Target, a DinB family protein: MPPTSTLLEEALDSWTDARRGVIAELQRVPPNRIDFRPEPGARSVSEIAQHIVDTAAMWAGELTNPRGDFTRKGFPGFIRQYGTPATERPTTRAGLVRLLRTSHAAGAKTIRRAGEVGMLQKIRRFDGEEWTRLTWMHHGIAHEEYHRAQLALYVRLLGRTPALTQLIEKMSGSGS

Starting minibinder: SLLKEILSILKKNSGDPSFKTIYKKAKAVQDDISKKDLRQIRGMAFMAMYENGPSPDMEKVWDLVSELLEK

Structure prediction before any mutation:
């Protein structure tokens, strides 16, 4: 009987796809426009990329912590524990792409080490309710997809075709 | 009181949709606030910062609610 995919492997594949999409959209932004924001209250491109890195590091770290509990610190406390130190935050598109790649590889390795049984254990959410760690992981992946879509909109506002649109256009011609 | 201080910070910032939403919740339960309510308000403060980035006033709300939960 051939092996079937596990629930954790499906979540890891979904996260890989989301992160690849984020990187692809970031690479559509001109290198000199990573500080672009559509209005003063919105995050810039670089702030979105760093936010994706830091929040994913937070949930990958806390979900694989045997004593993990999202009520044990406030959001800034978790970012200080798991996120990129201020002195190490990239200021270039290339640096952000590299950080997105390395942080995903590190997080995926940590999650794979925790294993499916570990990820099916419960964890306390920010509001005190409980999820499985795997359910929380899907919440984190959805958060990345939300920001992926935001970056795609920013690419369009900068006068460029989003990476997902380019992929679809390439696929429609791939039969030739 | 800690609850009055929480409500004051939330009201002061209620031009911001995240603060306004949390203020409405806190105001609605203020007369008989449970530990479950406090955990929910704290979670909303966390989620606001998770989505919108750090905010000193929202972090203070998180801290004060945590302090109130310890009593």
């Amino acid at each position: 009987m051939p092996p079937t995919s596990t629930l954790l492997e499906e979540a890891l594949d979904s996260w890989t796809d989301a992160r690849r999409g984020v990187i692809a959209e970031l690479q559509r932004v001109p290198p000199n426009r990573i500080d672009f924001r559509p209005e003063p209250g919105a995050r810039s491109v670089s702030e979105i990329a760093q936010h994706i890195v830091d929040t994913a590091a937070m949930w990958a770290g806390e979900l694989t912590n045997p004593r993990g509990d999202f009520t044990r610190k406030g959001f800034p406390g978790f970012i200080r524990q798991y996120g990129t130190p201020a002195t190490e935050r990239p200021t270039t598109r290339a640096g952000l792409v590299r950080l997105l790649r390395t942080s995903h590889a590190a997080g995926a390795k940590t999650i794979r080490r925790a294993g499916e049984v570990g990820m099916l254990q419960k964890i306390r959410r920010f509001d005190g309710e409980e999820w499985t760690r795997l359910t929380w992981m899907h919440h984190g992946i959805a958060h990345e997809e939300y920001h992926r879509a935001q970056l795609a909109l920013y690419v369009r506002l900068l006068g460029r075709t989003p990476a997902l649109t380019q992929l679809i256009e390439k696929m429609s011609g791939s039969g030739s | 009181s800690l609850l009055k201080e929480i409500l004051s910070i939330l009201k002061k910032n209620s031009g911001d949709p995240s603060f306004k939403t949390i203020y409405k919740k806190a105001k609605a339960v203020q007369d008989d606030i449970s530990k479950k309510d406090l955990r929910q308000i704290r979670g909303m403060a966390f989620m606001a910062m998770y989505e919108n980035g750090p905010s000193p006033d929202m972090e203070k709300v998180w801290d004060l609610v945590s302090e109130l939960l310890e009593k």

All structures here are computed models, and the binding outcomes are predictions drawn from them, not measurements.

The first mutant carries F46D, in the binder's third helix. One would expect it to bind more weakly than the starting design, which serves as the template until a mutant improves on it. F46 lies against target G74, F75, F78 and F126. Aspartate gains a hydrogen bond to the F75 backbone but loses F78, and contacts shift elsewhere too. The new bond probably cannot pay for burying a charge among aromatic rings, and F46 stays.

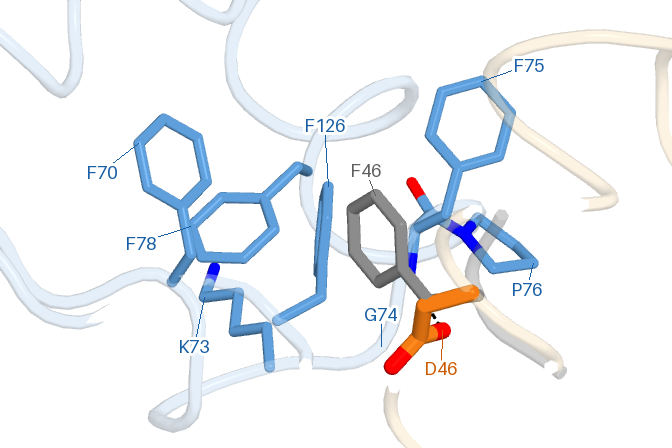
F46D beside target G74, F75, F78 and F126, with the old side chain gray, the new one orange and target residues blue. Each close-up shows one of several predicted models, with close polar atoms joined by dashes; a bond that most other predictions lack is treated as absent in the text.

Incorporating Y50F, one turn along the helix, is predicted to reduce affinity. Y50 touches target T55, M58, F75 and H143 and makes a backbone hydrogen bond to target H51. Phenylalanine keeps all of these and adds target W136, so the contacts do not explain the loss. The swap is dropped.

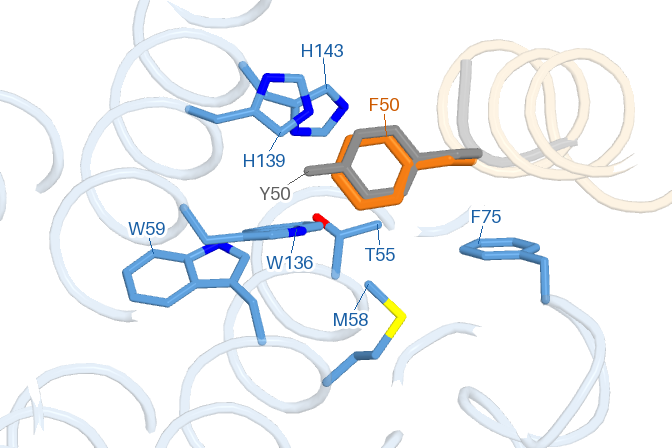
Y50F among target T55, M58, F75, W136 and H143.

Model output for Y50M: essentially unaltered binding. Methionine keeps target T55 and F75, gives up M58 and H143, and moves the backbone hydrogen bond to target R43. A ring appears dispensable here, though the template keeps its tyrosine.

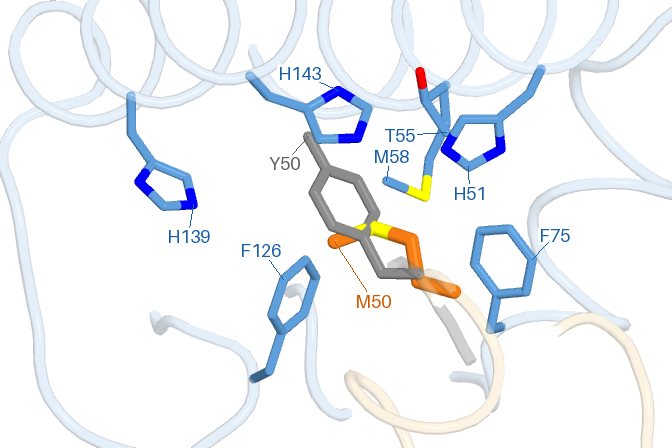
Y50M near target T55, M58, F75 and H143.

One would expect the M49Q mutant, also altered in helix 3, to bind more tightly than the template. Both side chains rest against target F75 and P76, so no new contact accounts for the gain. A polar amide may suit a partly exposed position better than methionine does. This mutant becomes the template.

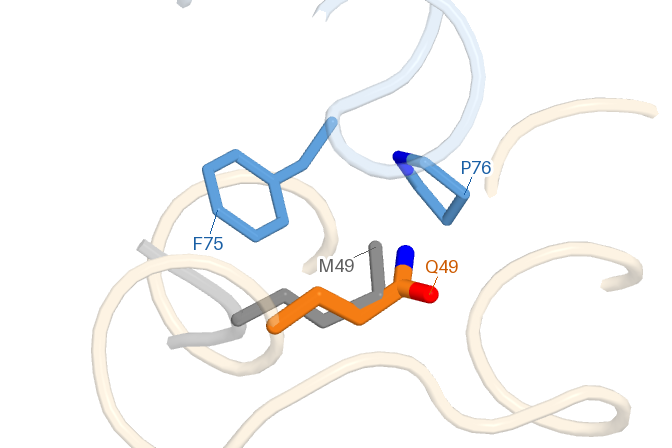
M49Q beside target F75 and P76.

Incorporating M47R+P54K+W62V is predicted to reduce affinity sharply. In the template, M47 in helix 3 meets target F126, P54 in the following loop grazes target P76, and W62 in helix 4 covers target K73 and G74. The mutant cannot be placed reliably on the target. Lost nonpolar surface and added positive charge are plausible causes, but no single swap can be blamed, and none is kept.

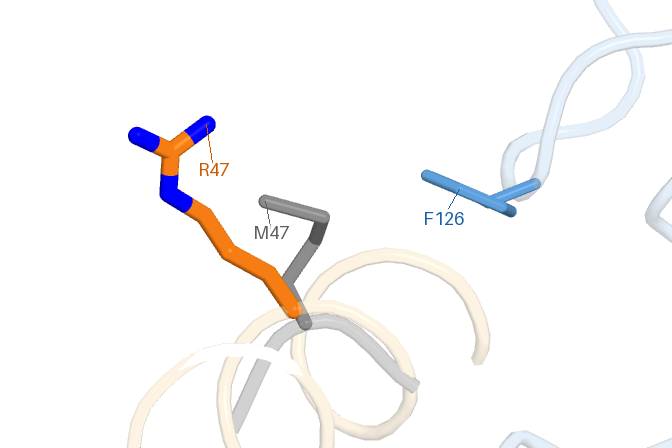
M47R near target F126, with the mutant laid onto the template's pose.

Model output for Q49Y+Y50L+W62Q: severely impaired binding. The swaps replace Q49 beside target F75 and P76, W62 over target K73 and G74, and Y50, which in this template hydrogen-bonds to target H143. No dependable complex emerges, so there are no new contacts to interpret. The template stands.

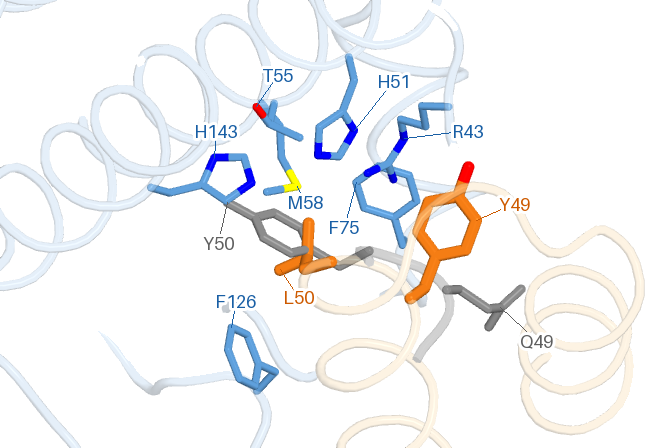
Y50L and Q49Y with target T55, M58, F75 and H143.

One would expect Q40Y+Y50S+E51Y, all in helix 3, to weaken binding greatly. Position 40 loses its faint contact with target D127. Serine at 50 retains target F75 and makes backbone hydrogen bonds, but no longer reaches target T55, M58 or H143. Y51 keeps the backbone bond to target R43 and adds contacts with target H143 and Y146. Lost bulk at 50 is a reasonable suspect, although the swaps are not separated here. All are discarded.

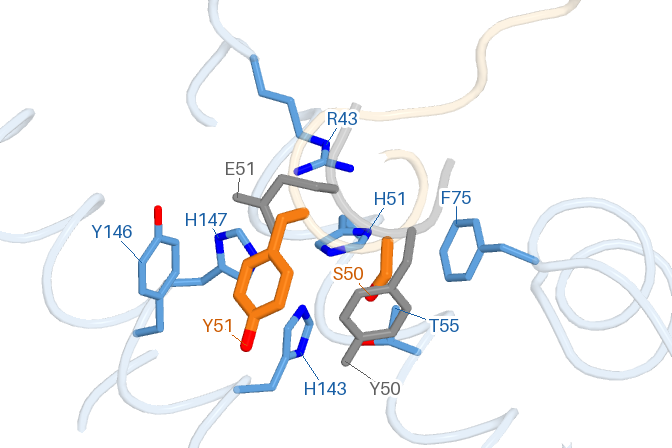
Y50S and E51Y near target R43, H51, F75, H143 and Y146.

Incorporating P54S in the loop is predicted to leave affinity about the same. Serine sits more closely against target P76 than proline does, but perhaps offers too little surface to matter. The template keeps P54.

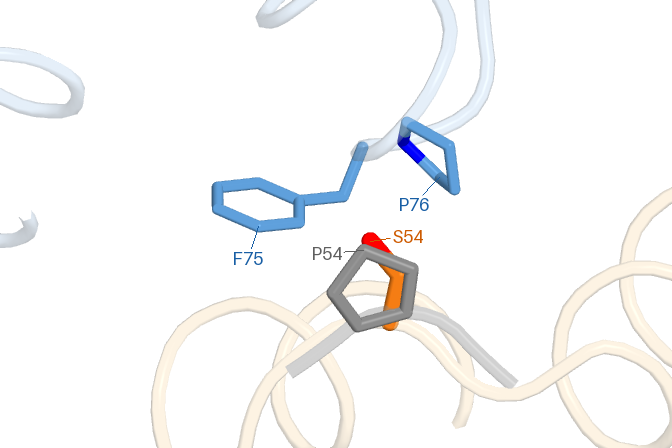
P54S beside target F75 and P76.

Model output for Q49N: binding much as before. The shorter amide still reaches target F75 and P76, which suggests that exact length matters little for a polar residue here. Q49 stays.

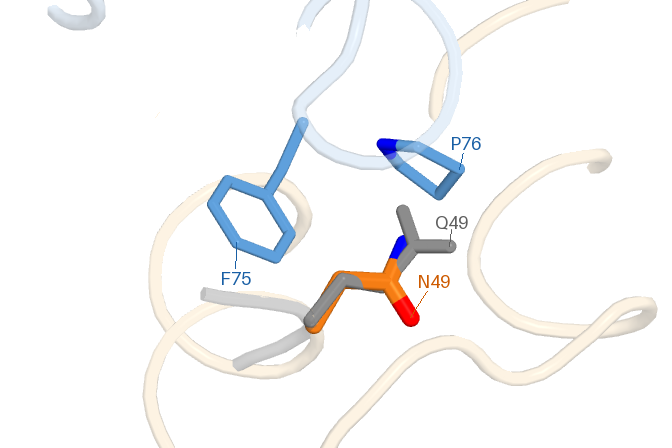
Q49N beside target F75 and P76.

One would expect the mutant with Q40Y alone to bind about as tightly as the template. Tyrosine, like glutamine, only brushes target D127, and it is not adopted. This points to the swaps at 50 or 51 as the likelier source of the loss with Q40Y+Y50S+E51Y.

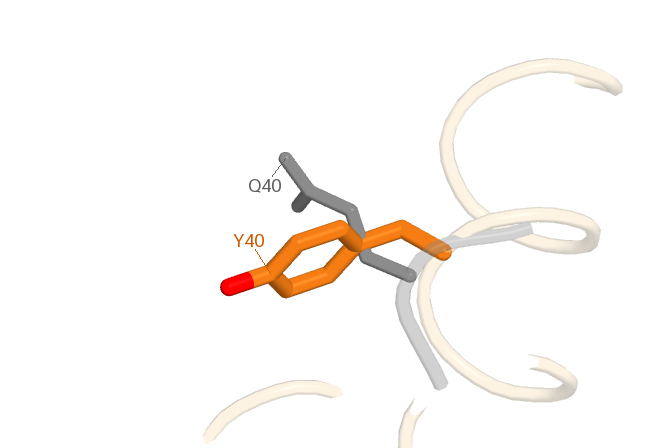
Q40Y, with no target residue close enough to be drawn.

Incorporating Q40K is not predicted to alter affinity appreciably. Lysine could in principle pair with the acidic target D127, but their contact is marginal. Position 40 seems too peripheral to matter, and it remains glutamine.

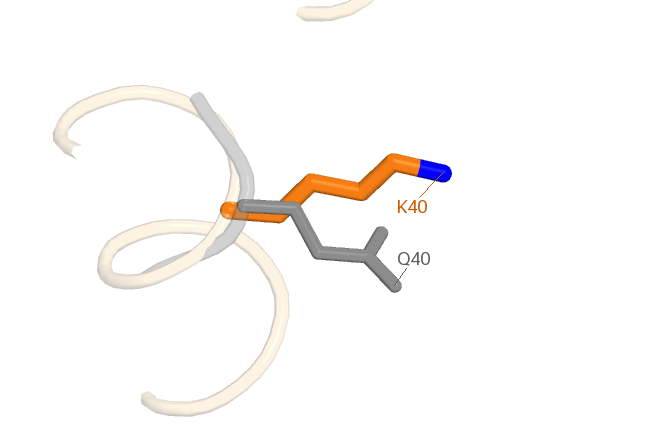
Q40K, with no target residue near enough to show.

Model output for R39Y+M47Y+W62Q: greatly impaired binding. In the template, R39 in helix 3 skims target F126, D127 and G128, while M47 leans on F126 and W62 on target K73 and G74. The mutant has no trustworthy placement and is set aside. Every mutant that replaces W62 fares badly, which hints that its broad ring matters, but each also carries other swaps.

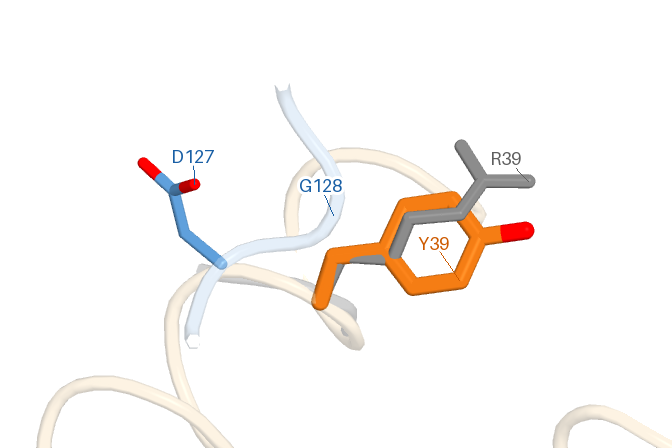
R39Y near target D127 and G128, with the mutant laid onto the template's pose.

One would expect the helix 3 mutant R42Y+F46Y+Y50L to bind far more weakly than the template. R42 only just reaches target T71, whereas F46 and Y50 both engage target F75 and the surface around it. Disturbing both together may be too much, but the modelled arrangement is too uncertain to show a cause. The template is unchanged.

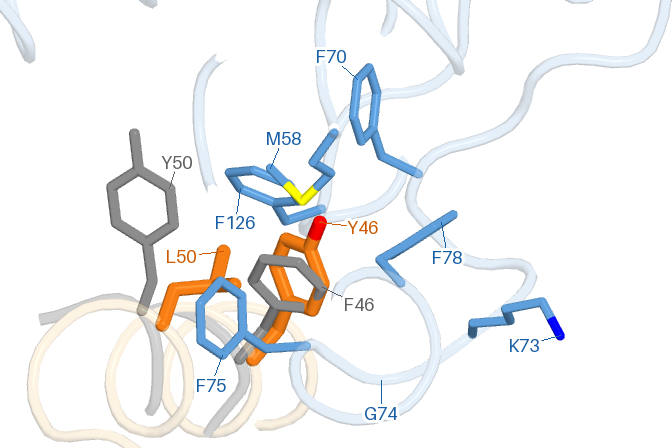
F46Y and Y50L near target M58, F75, F78 and F126, with the mutant laid onto the template's pose.

Incorporating R39N is predicted to boost affinity. Arginine makes only glancing contact with target F126, D127 and G128, while asparagine settles against D127 and G128. A short side chain may fit this edge better, and removing a positive charge in the region of target R124 may also help. R39N joins M49Q in the template.

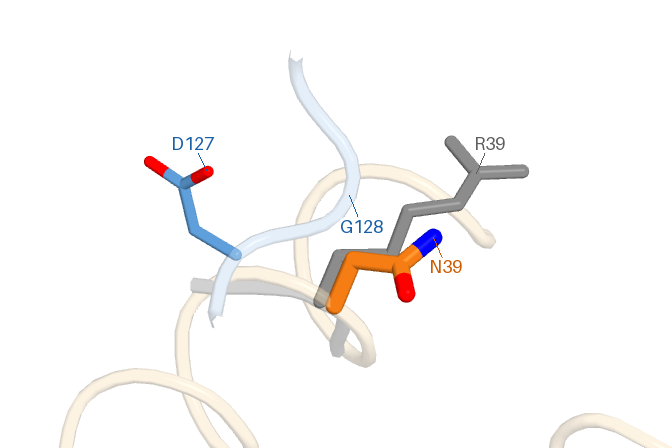
R39N beside target D127 and G128.

Model output for N39D+Y50M+P54I: improved binding. D39 keeps target G128 but loses D127, perhaps through repulsion between the acids. M50 holds target T55, F75 and the backbone bond to R43, while giving up H51, M58 and H143. I54 lies against target F75 and P76, where proline scarcely reached P76. That added hydrophobic contact is an attractive explanation, since Y50M alone was neutral on an earlier template, but no mutant isolates it. All three swaps enter the template.

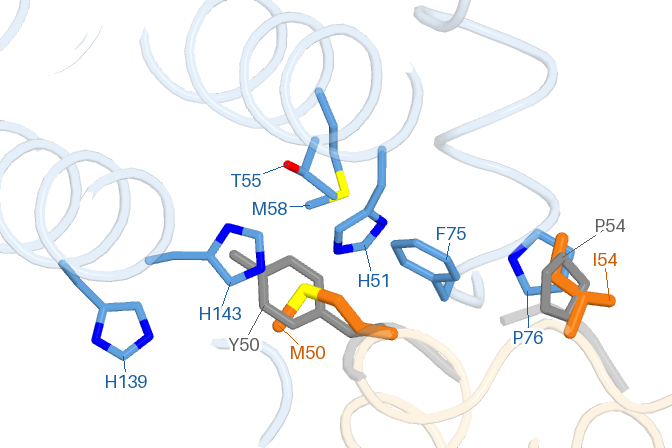
Y50M and P54I near target T55, M58, F75 and P76.

One would expect the F46Y mutant to bind more weakly than this template. Tyrosine keeps the contacts with target G74, F75, F78 and F126, but binder M50 loses target T55. As with aspartate, a polar group seems poorly suited to this aromatic site, and the hydroxyl may also nudge the helix. F46 is retained.

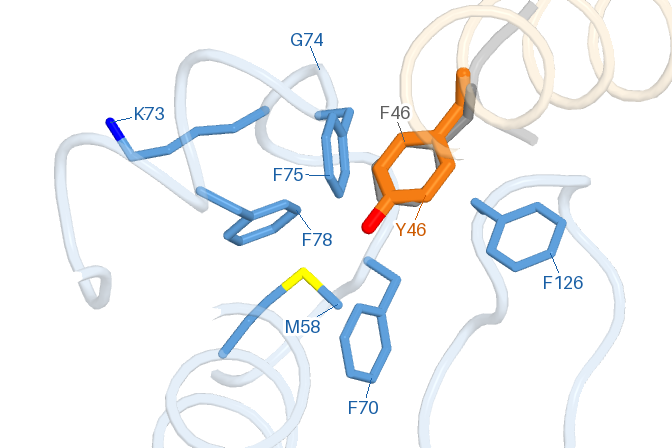
F46Y among target G74, F75, F78 and F126.

The best design overall carries R39D+M49Q+Y50M+P54I relative to the start. It is predicted to bind far better than the starting design, and its interface is modelled with confidence.

Final sequence: SLLKEILSILKKNSGDPSFKTIYKKAKAVQDDISKKDLDQIRGMAFMAQMENGISPDMEKVWDLVSELLEK

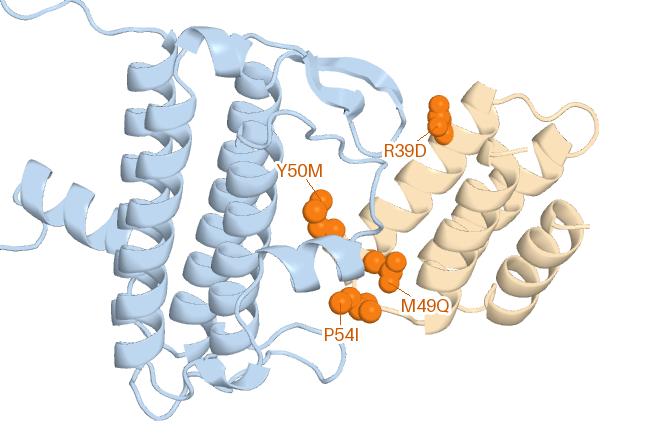
The whole final complex, with the target pale blue, the binder pale orange and the side chains that differ from the start as orange spheres.

The predictions favor a binder that surrounds target F75, using positions 46, 49, 50 and 54. At 46 they prefer phenylalanine, which also meets target G74, F78 and F126. At 49 they favor an amide, either glutamine or asparagine. Position 50 accepts tyrosine or methionine against target T55 and F75. Isoleucine at 54 extends the cover over target F75 and P76, though its benefit is seen only in combination. At 39, a short polar residue near target G128 is preferred to arginine, with asparagine supported on its own and aspartate only alongside other swaps.

Binder M47 against target F126, W62 over target K73 and G74, and the backbone bond from E51 to target R43 are worth preserving, although none is tested alone. Position 40 tolerates change without predicted gain. The predictions argue against aspartate or tyrosine at 46 and phenylalanine at 50, and, less specifically, against combinations that replace W62 or put serine or leucine at 50.